Target: the fluoroacetyl-CoA-specific thioesterase-like domain-containing protein from Candidatus Thermoplasmatota.

Target sequence: MLEPGLECEDEFLVTEKHAVDFMGGPGVLSTPSMISMMEEVAWACVEDKLPEGQTTVGVYVCVEHRKPALVGSTVRVKARLTEVQGRLLTFHVEVRLGEDIVGVGEHRRFVIDKDRFLASLR

Starting nanobody binder, numbered sequentially along its chain: QVQLQESGGGLVQPGGSLRLSCAASGLTSSYIIMGWFRQAPGKEREFVAMIRWYRGRTDYADSVKGRFTISRDNGKNTVYLQMDSLKPEDTAVYYCAAGRLGKLPGTSEERYDSWGQGTQVTVSS

Structure prediction before any mutation:
């Protein structure tokens, strides 16, 4: 059973694929890529704690992108499970560069059965 | 227990291509990243490429960008390294690695806790 308080983290090197640089300067971490890192850590945090055949899908993101992170820097991404309501999982997510908060917010994921979900798409 | 088996190494002329495979068995759902590293004679093992399971994101060492492509086969737990435009400097033993959530970036070998035995790639001059 998943319980509020579970916390996970990972580190990501910011690369050109994660960046925007249309202003002609060095690339900085894009908001969509920051969100993708947050989602990945939240997903991985619970994936190995689910019964065989289950996974989660993202259903909500609300975050602030507060500070830039340059290509070549390494960011720390944390996800903390704050609430469990049946199959709905709510996470606090944040991205840090050193002591600076690069981004922070809330992400929700829903527990699904993989086979049933795929069948429902047909 | 996780087992990783590389294959596809060999001898190739400069400018040629090789495709390495890494077959993984026993991977639990806690494994979320796989990578390729290489070790040339007399040198330390260095990062080549990695792929994250979530959305298939990839990263590469600068020395191989544009020439090497890492990919995976969904459902088979197999990771590939397509190596094009090979140079003598690419000669090395290539290792496959797998990792879980960690506090180190995927470019660091300490991020990975399971390793293959390696496969030799030789680019003849």
């Amino acid at each position: 059973m998943l319980e509020p308080g579970l916390e996970c983290e990972d580190e990501f090197l910011v690369t050109e694929k994660h960046a925007v640089d249309f202003m002609g300067g060095p690339g900085v971490l894009s908001t969509p890529s920051m969100i993708s890192m947050m989602e990945e850590v939240a997903w991985a945090c619970v994936e190995d704690k689910l019964p065989e055949g289950q996974t989660t899908v993202g259903v909500y993101v609300c975050v602030e992108h507060r500070k830039p992170a340059l290509v070549g820097s390494t960011v720390r991404v944390k996800a903390r499970l704050t609430e469990v309501q049946g199959r709905l999982l709510t996470f606090h997510v944040e991205v840090r560069l050193g002591e600076d908060i690069v981004g922070v917010g809330e992400h929700r994921r829903f527990v699904i059965d993989k086979d049933r979900f795929l069948a429902s798409l047909r | 227990q996780v087992q990783l088996q590389e294959s596809g190494g060999g001898l190739v002329q400069p400018g040629g291509s090789l495709r390495l495979s890494c077959a993984a068995s026993g991977l639990t759902s806690s494994y979320i990243i796989m990578g390729w590293f290489r070790q040339a004679p007399g040198k330390e093992r260095e990062f080549v490429a990695m792929i994250r399971w979530y959305r298939g994101r990839t990263d590469y060492a600068d020395s191989v960008k544009g020439r090497f492509t890492i990919s995976r086969d969904n459902g088979k737990n197999t990771v590939y390294l397509q190596m094009d435009s090979l140079k003598p400097e690419d000669t090395a033993v290539y290792y496959c690695a797998a990792g879980r959530l960690g506090k180190l970036p995927g470019t660091s070998e300490e991020r990975y806790d399971s390793w293959g035995q390696g496969t030799q790639v030789t680019v003849s001059s």

Every verdict on binding comes from a predicted interface, so structures and outcomes alike are computed, not measured.

## Step 1: S29->R

Q: The binder's S29, in CDR1, only grazes target E47 and D48. Does S29->R impair binding?

A: No, it improves predicted binding. R29 hydrogen-bonds to the backbone of target E47, L50 and Q54 and rests against E47 and D48. Binder T58 also gains a backbone hydrogen bond to target K17. A long, positive side chain probably suits this acidic helix end, reaching backbone oxygens that serine cannot. The edit enters the running best.

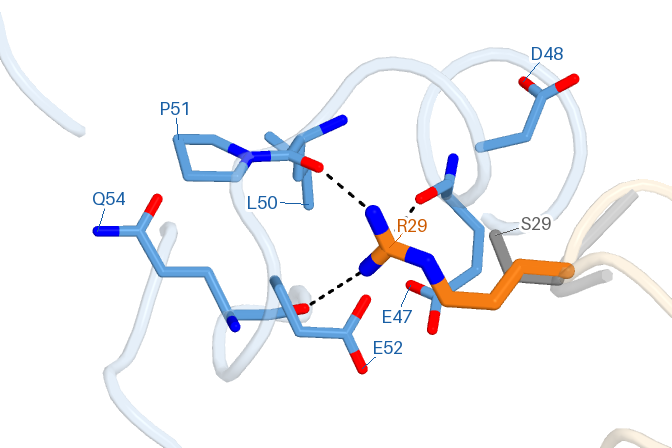
S29->R beside target E47, D48, L50 and Q54, with the old side chain gray, the new one orange and target residues blue. Here and below, any dashes link polar atoms that lie close in one sampled model; the text goes by what most predictions agree on, which may be fewer bonds.

## Step 2: R29->Y and Y54->W

Q: Binder R29 makes those backbone bonds, while Y54, in CDR2, hydrogen-bonds to target E39 and R109 and lies against E39, E40 and W43. Suppose R29->Y and Y54->W were present. Would this become a poorer binder?

A: Yes, a far poorer one in the prediction, which finds no reliable placement on the target. Losing arginine's charge and tyrosine's hydroxyl together may disturb two anchors, but their effects cannot be separated. Neither edit is kept.

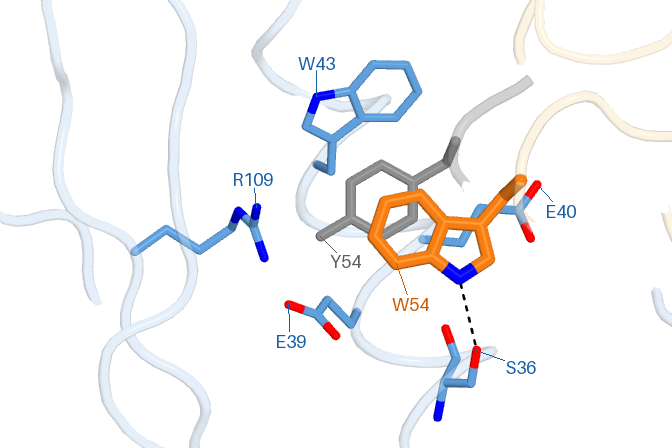
Y54->W near target E39, E40, W43 and R109.

## Step 3: I32->A

Q: The binder's I32, in CDR1, sits against W43 and A44 on a target helix. So, I32->A: good idea or bad idea for binding?

A: Bad idea; predicted binding drops. A32 merely brushes target D10 and E40, and binder T58 loses its backbone bond to target K17. Alanine seems too small to cover the hydrophobic patch. I32 stays.

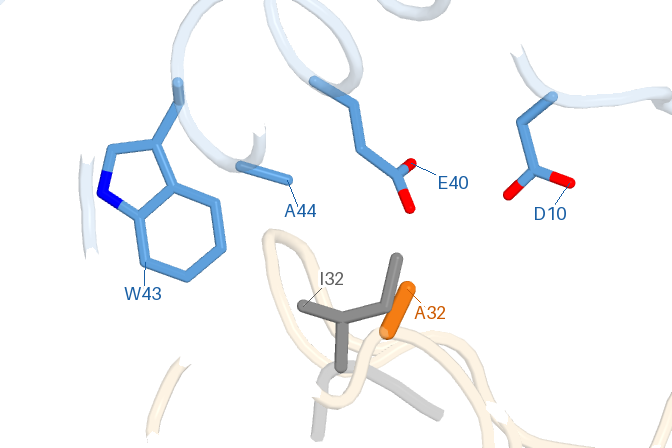
I32->A with target D10, E40, W43 and A44.

## Step 4: L104->G

Q: Binder L104, in CDR3, has only glancing contact with target D10 and E11. Does L104->G impair binding?

A: No, binding is predicted to improve. The G104 backbone hydrogen-bonds to target E11, and binder P105 settles against target L13. Leucine offers little to acidic neighbors, and flexible glycine probably lets the loop fit more closely along the target strand. The running best takes this edit.

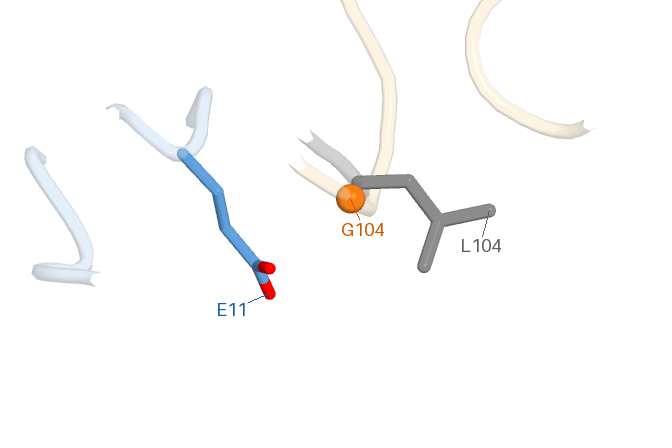
L104->G next to target E11.

## Step 5: W53->S

Q: The binder's W53, in CDR2, has no lasting contact with the target. Suppose W53->S were present. Would the binder be poorer?

A: No, it is predicted to be about as good as before. S53 just grazes target W43, and binder Y54 loses its hydrogen bond to target R109. The large ring apparently adds little to the interface. The running best is unchanged.

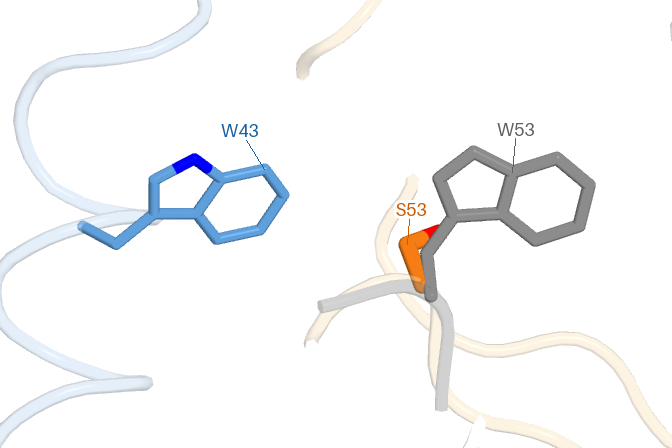
W53->S near target W43.

## Step 6: I32->V and G106->A

Q: Binder I32 covers target W43 and A44, while G106, in CDR3, makes no steady contact. I32->V with G106->A: good idea or bad idea?

A: Bad idea; computed binding falls. V32 only skims target D10, W43 and A44, and A106 finds no partner. Binder T58 loses its bond to target K17, and binder P105 leaves target L13. As in step 3, a shorter residue 32 may underfill the patch, though replacing glycine could also constrain CDR3. Both edits are dropped.

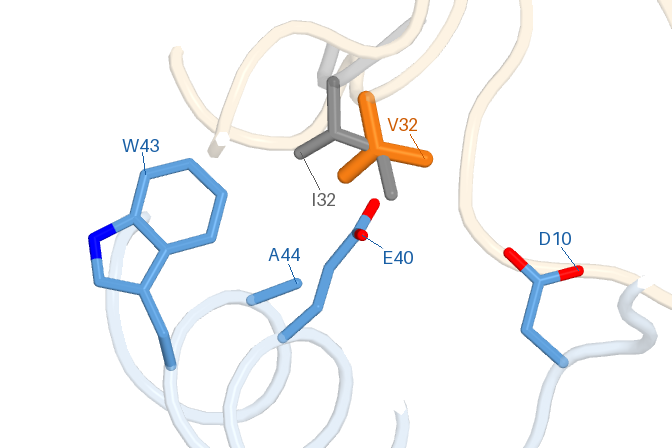
I32->V with target D10, E40, W43 and A44.

## Step 7: P105->L

Q: The binder's P105, in CDR3, rests on target L13. Does P105->L impair binding?

A: No; predicted binding is left intact. L105 spreads over target E11, F12, L13 and T74, and binder G102 forms a backbone-to-backbone hydrogen bond with target E9, while binder T58 loses its bond to target K17. The wider contact brings no clear gain, perhaps because the loop gives up proline's rigidity. The running best keeps P105.

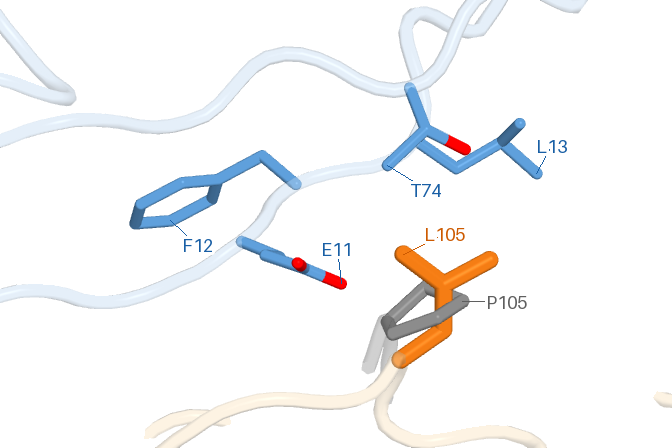
P105->L beside target E11, F12, L13 and T74.

## Step 8: Y54->W and R57->G

Q: Binder Y54 bonds to target E39 and R109 and lies against E39, E40 and W43. Binder R57, also in CDR2, touches and hydrogen-bonds to target H18. Suppose Y54->W and R57->G were present. Would the binder be poorer?

A: Yes, poorer according to the prediction. W54 keeps the packing but trades both hydrogen bonds for one to target S36, and G57 has no steady contact. Binder K103 gains a salt bridge to target E9, while binder R29 comes near the like-charged target K114. Tryptophan's bulk or a looser CDR2 backbone could be responsible. Neither edit is carried forward.

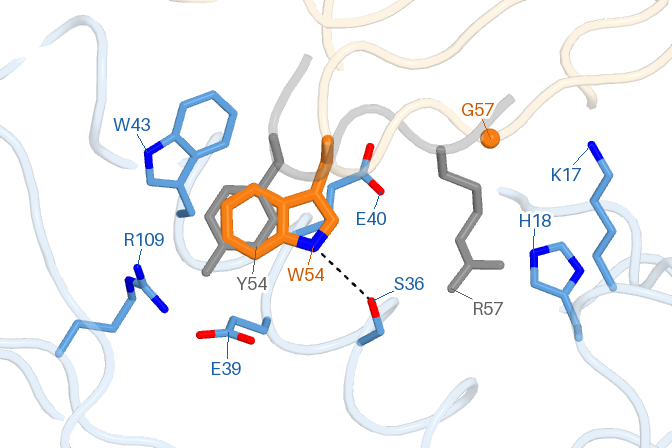
Y54->W and R57->G with target H18, S36, E39, E40, W43 and R109.

## Step 9: R52->L and Y54->R

Q: The binder's R52, in CDR2, forms salt bridges with target D10 and E40, bonds to the E11 backbone and leans on F12 and E40. Binder Y54 lies against target E39, E40 and W43, bonding to E39 and R109. R52->L plus Y54->R: good idea or bad idea?

A: Bad idea; predicted binding drops sharply, and no dependable bound arrangement emerges. Leucine cannot pair with the two carboxylates, and arginine at 54 removes the aromatic ring while putting positive charge near target R109. Either could be the cause. Both are discarded.

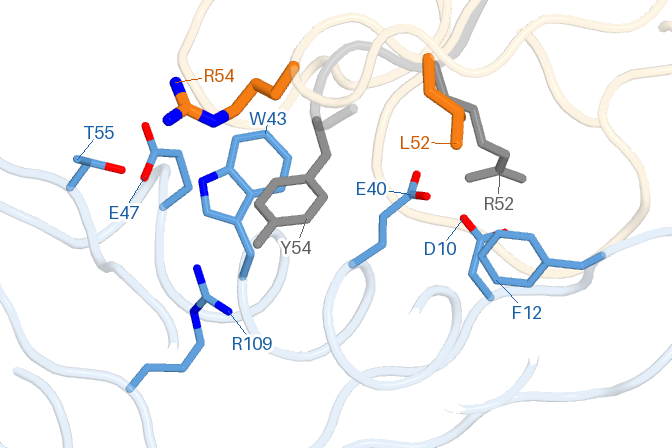
R52->L and Y54->R laid onto the earlier design's pose, with target D10, F12, E40, W43 and R109.

## Step 10: P105->I and R111->F

Q: In the binder's CDR3, P105 touches target L13 and R111 forms a salt bridge with target D10. Do P105->I and R111->F impair binding?

A: Yes, predicted binding is badly impaired. I105 contacts target F12 and bonds backbone to backbone with E11, but F111 has no steady partner. Binder R52 also loses its bridge to target D10, binder I32 leaves target A44, and binder R57 stops packing against target H18. New links from binder R29 to target E47 and from the binder's G104 backbone to target D10 do not compensate. Losing both bridges to D10 is a plausible cause, though isoleucine may share the blame. The running best stands.

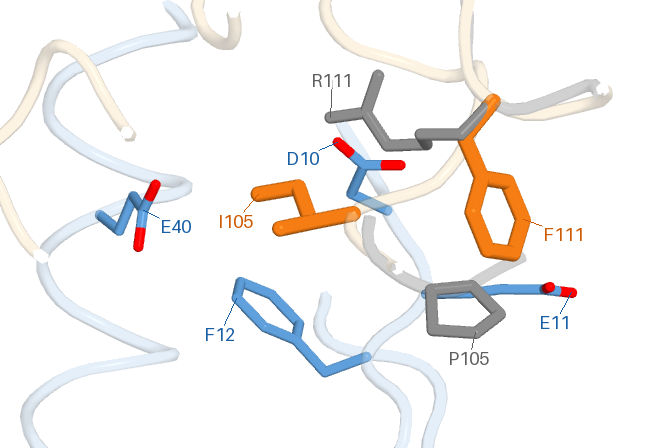
P105->I and R111->F with target D10, E11, F12 and E40, the old binder laid onto the new pose.

## Step 11: Y31->I and P105->L

Q: Binder Y31, in CDR1, has no consistent target contact, and binder P105 rests on target L13. Suppose Y31->I and P105->L were present. Would the binder be poorer?

A: No, it is predicted to be a better one. I31 lightly brushes target W43, and L105 lies against target F12 and L13. Binder R29 gains a salt bridge to target E52 but stops packing against E47, and binder T58 loses its bond to target K17. Since P105->L alone was neutral, the gain likely needs Y31->I, alone or in combination. Its faint contact explains little, though it may reposition CDR1. Both edits join the running best.

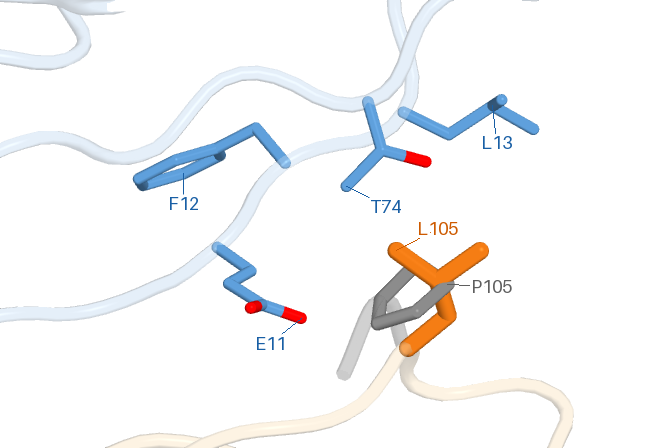
P105->L with target E11, F12, L13 and T74.

## Step 12: R57->A and L101->I

Q: Binder R57 touches and bonds to target H18, and binder L101, in CDR3, nestles against target C8, D10 and A44. R57->A with L101->I: good idea or bad idea?

A: Good idea; predicted affinity rises. A57 has no steady contact, while I101 keeps leucine's partners and adds target V41. Isoleucine's branching may better fit this spot between strand and helix, though neither edit is tested alone. The H18 contact appears dispensable, so its loss probably does not explain step 8. Both edits are kept.

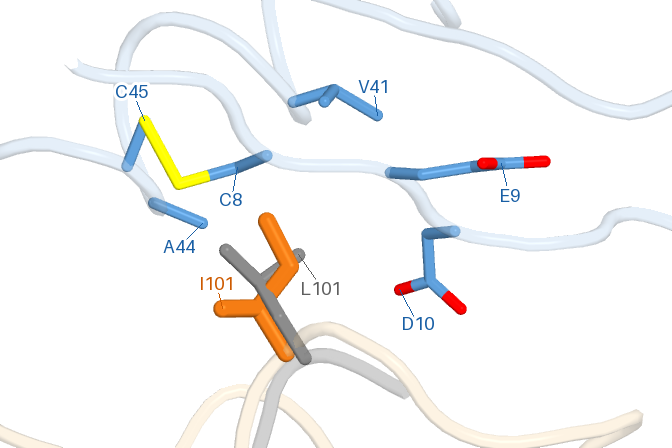
L101->I among target C8, D10, V41 and A44.

## Step 13: Y54->F and R55->K

Q: Binder Y54 still bonds to target E39 and R109, and its CDR2 neighbor R55 grazes target S36. Do Y54->F and R55->K impair binding?

A: No; binding is expected to stay about the same. F54 loses both hydrogen bonds but still lies against target E39, E40 and W43, and K55 hydrogen-bonds to target S36. The ring probably matters more than the hydroxyl, unless lysine's new bond masks a loss. Neither edit is adopted.

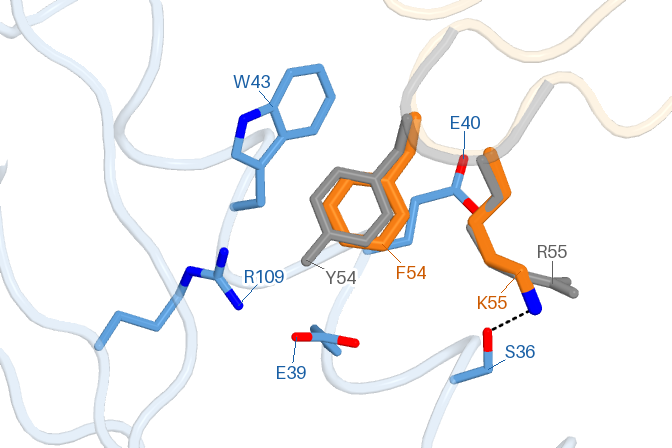
Y54->F and R55->K with target S36, E39, E40, W43 and R109.

## Step 14: R29->K

Q: Binder R29 now bonds to the backbone of target E47 and L50, touches D48 and forms a salt bridge with E52. Suppose R29->K were present. Would the binder be poorer?

A: No, about as good as before in the prediction. K29 bonds to the backbone of target E47 and Q54, forms a salt bridge with E47 and lies against E47, D48, L50 and E52. Either long, positive side chain seems to satisfy this acidic site. R29 remains.

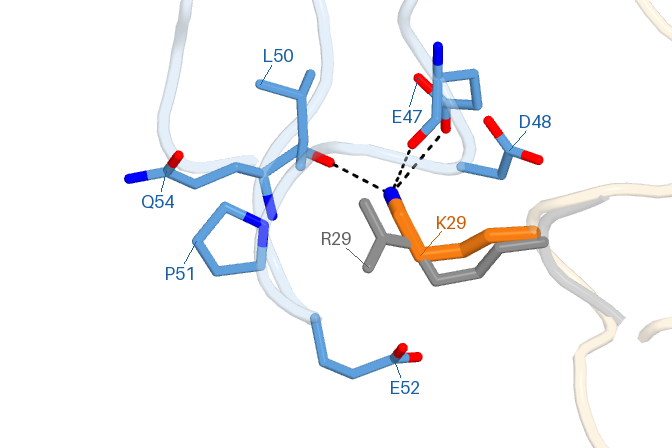
R29->K near target E47, D48, L50, E52 and Q54.

## Step 15: I33->V

Q: The binder's I33, in CDR1, makes no regular contact with the target. I33->V: good idea or bad idea?

A: Neither, really. Predicted binding holds steady. V33 also stays clear of the target, although binder L105 loses touch with target T74. A small change away from the contact surface probably matters little. The running best keeps I33.

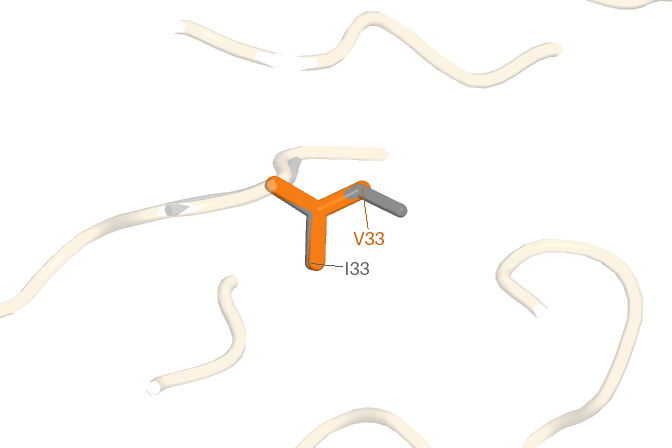
I33->V, with no target residue close enough to be drawn.

## The final design

Q: Which design is best overall?

A: The one from step 12, carrying S29->R, Y31->I, R57->A, L101->I, L104->G and P105->L. It is predicted to bind far better than the starting binder, with a confidently modelled interface.

Final sequence: QVQLQESGGGLVQPGGSLRLSCAASGLTRSIIIMGWFRQAPGKEREFVAMIRWYRGATDYADSVKGRFTISRDNGKNTVYLQMDSLKPEDTAVYYCAAGRIGKGLGTSEERYDSWGQGTQVTVSS

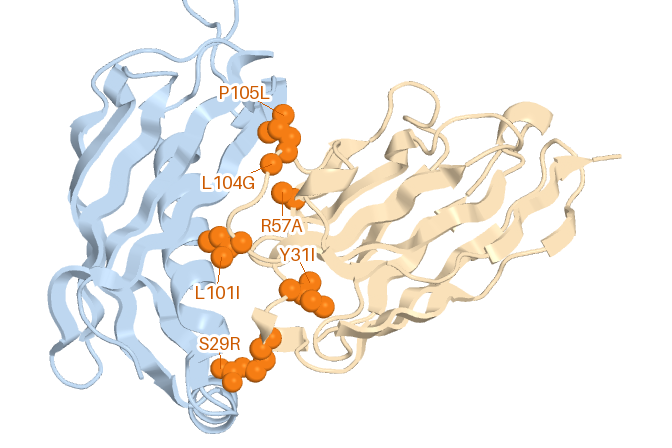
The whole final complex, with the target pale blue, the binder pale orange and side chains that differ from the start as orange spheres.

Q: What does this target want from a binder?

A: The predictions favor positive charge at its acidic sites. Binder position 29 suits arginine or lysine, reaching target E47 to Q54. Binder R52 bridges target D10 and E40, and binder R111 also pairs with D10.

They also favor well-fitted hydrophobic side chains: binder I32 on target W43 and A44, binder I101 against target C8, V41 and A44, and tyrosine or phenylalanine at binder position 54 beside target E39, E40 and W43. Along the target's E11 to L13 strand, glycine is favored at binder position 104, with leucine or proline at 105. Isoleucine at binder position 31 appears helpful alongside L105, while the large side chains at 53 and 57 seem unnecessary.

The predictions argue against shrinking binder I32. They also disfavor hydrophobic replacements for binder R29, R52 or R111, and tryptophan or arginine at 54, although each of those is seen only with a second edit.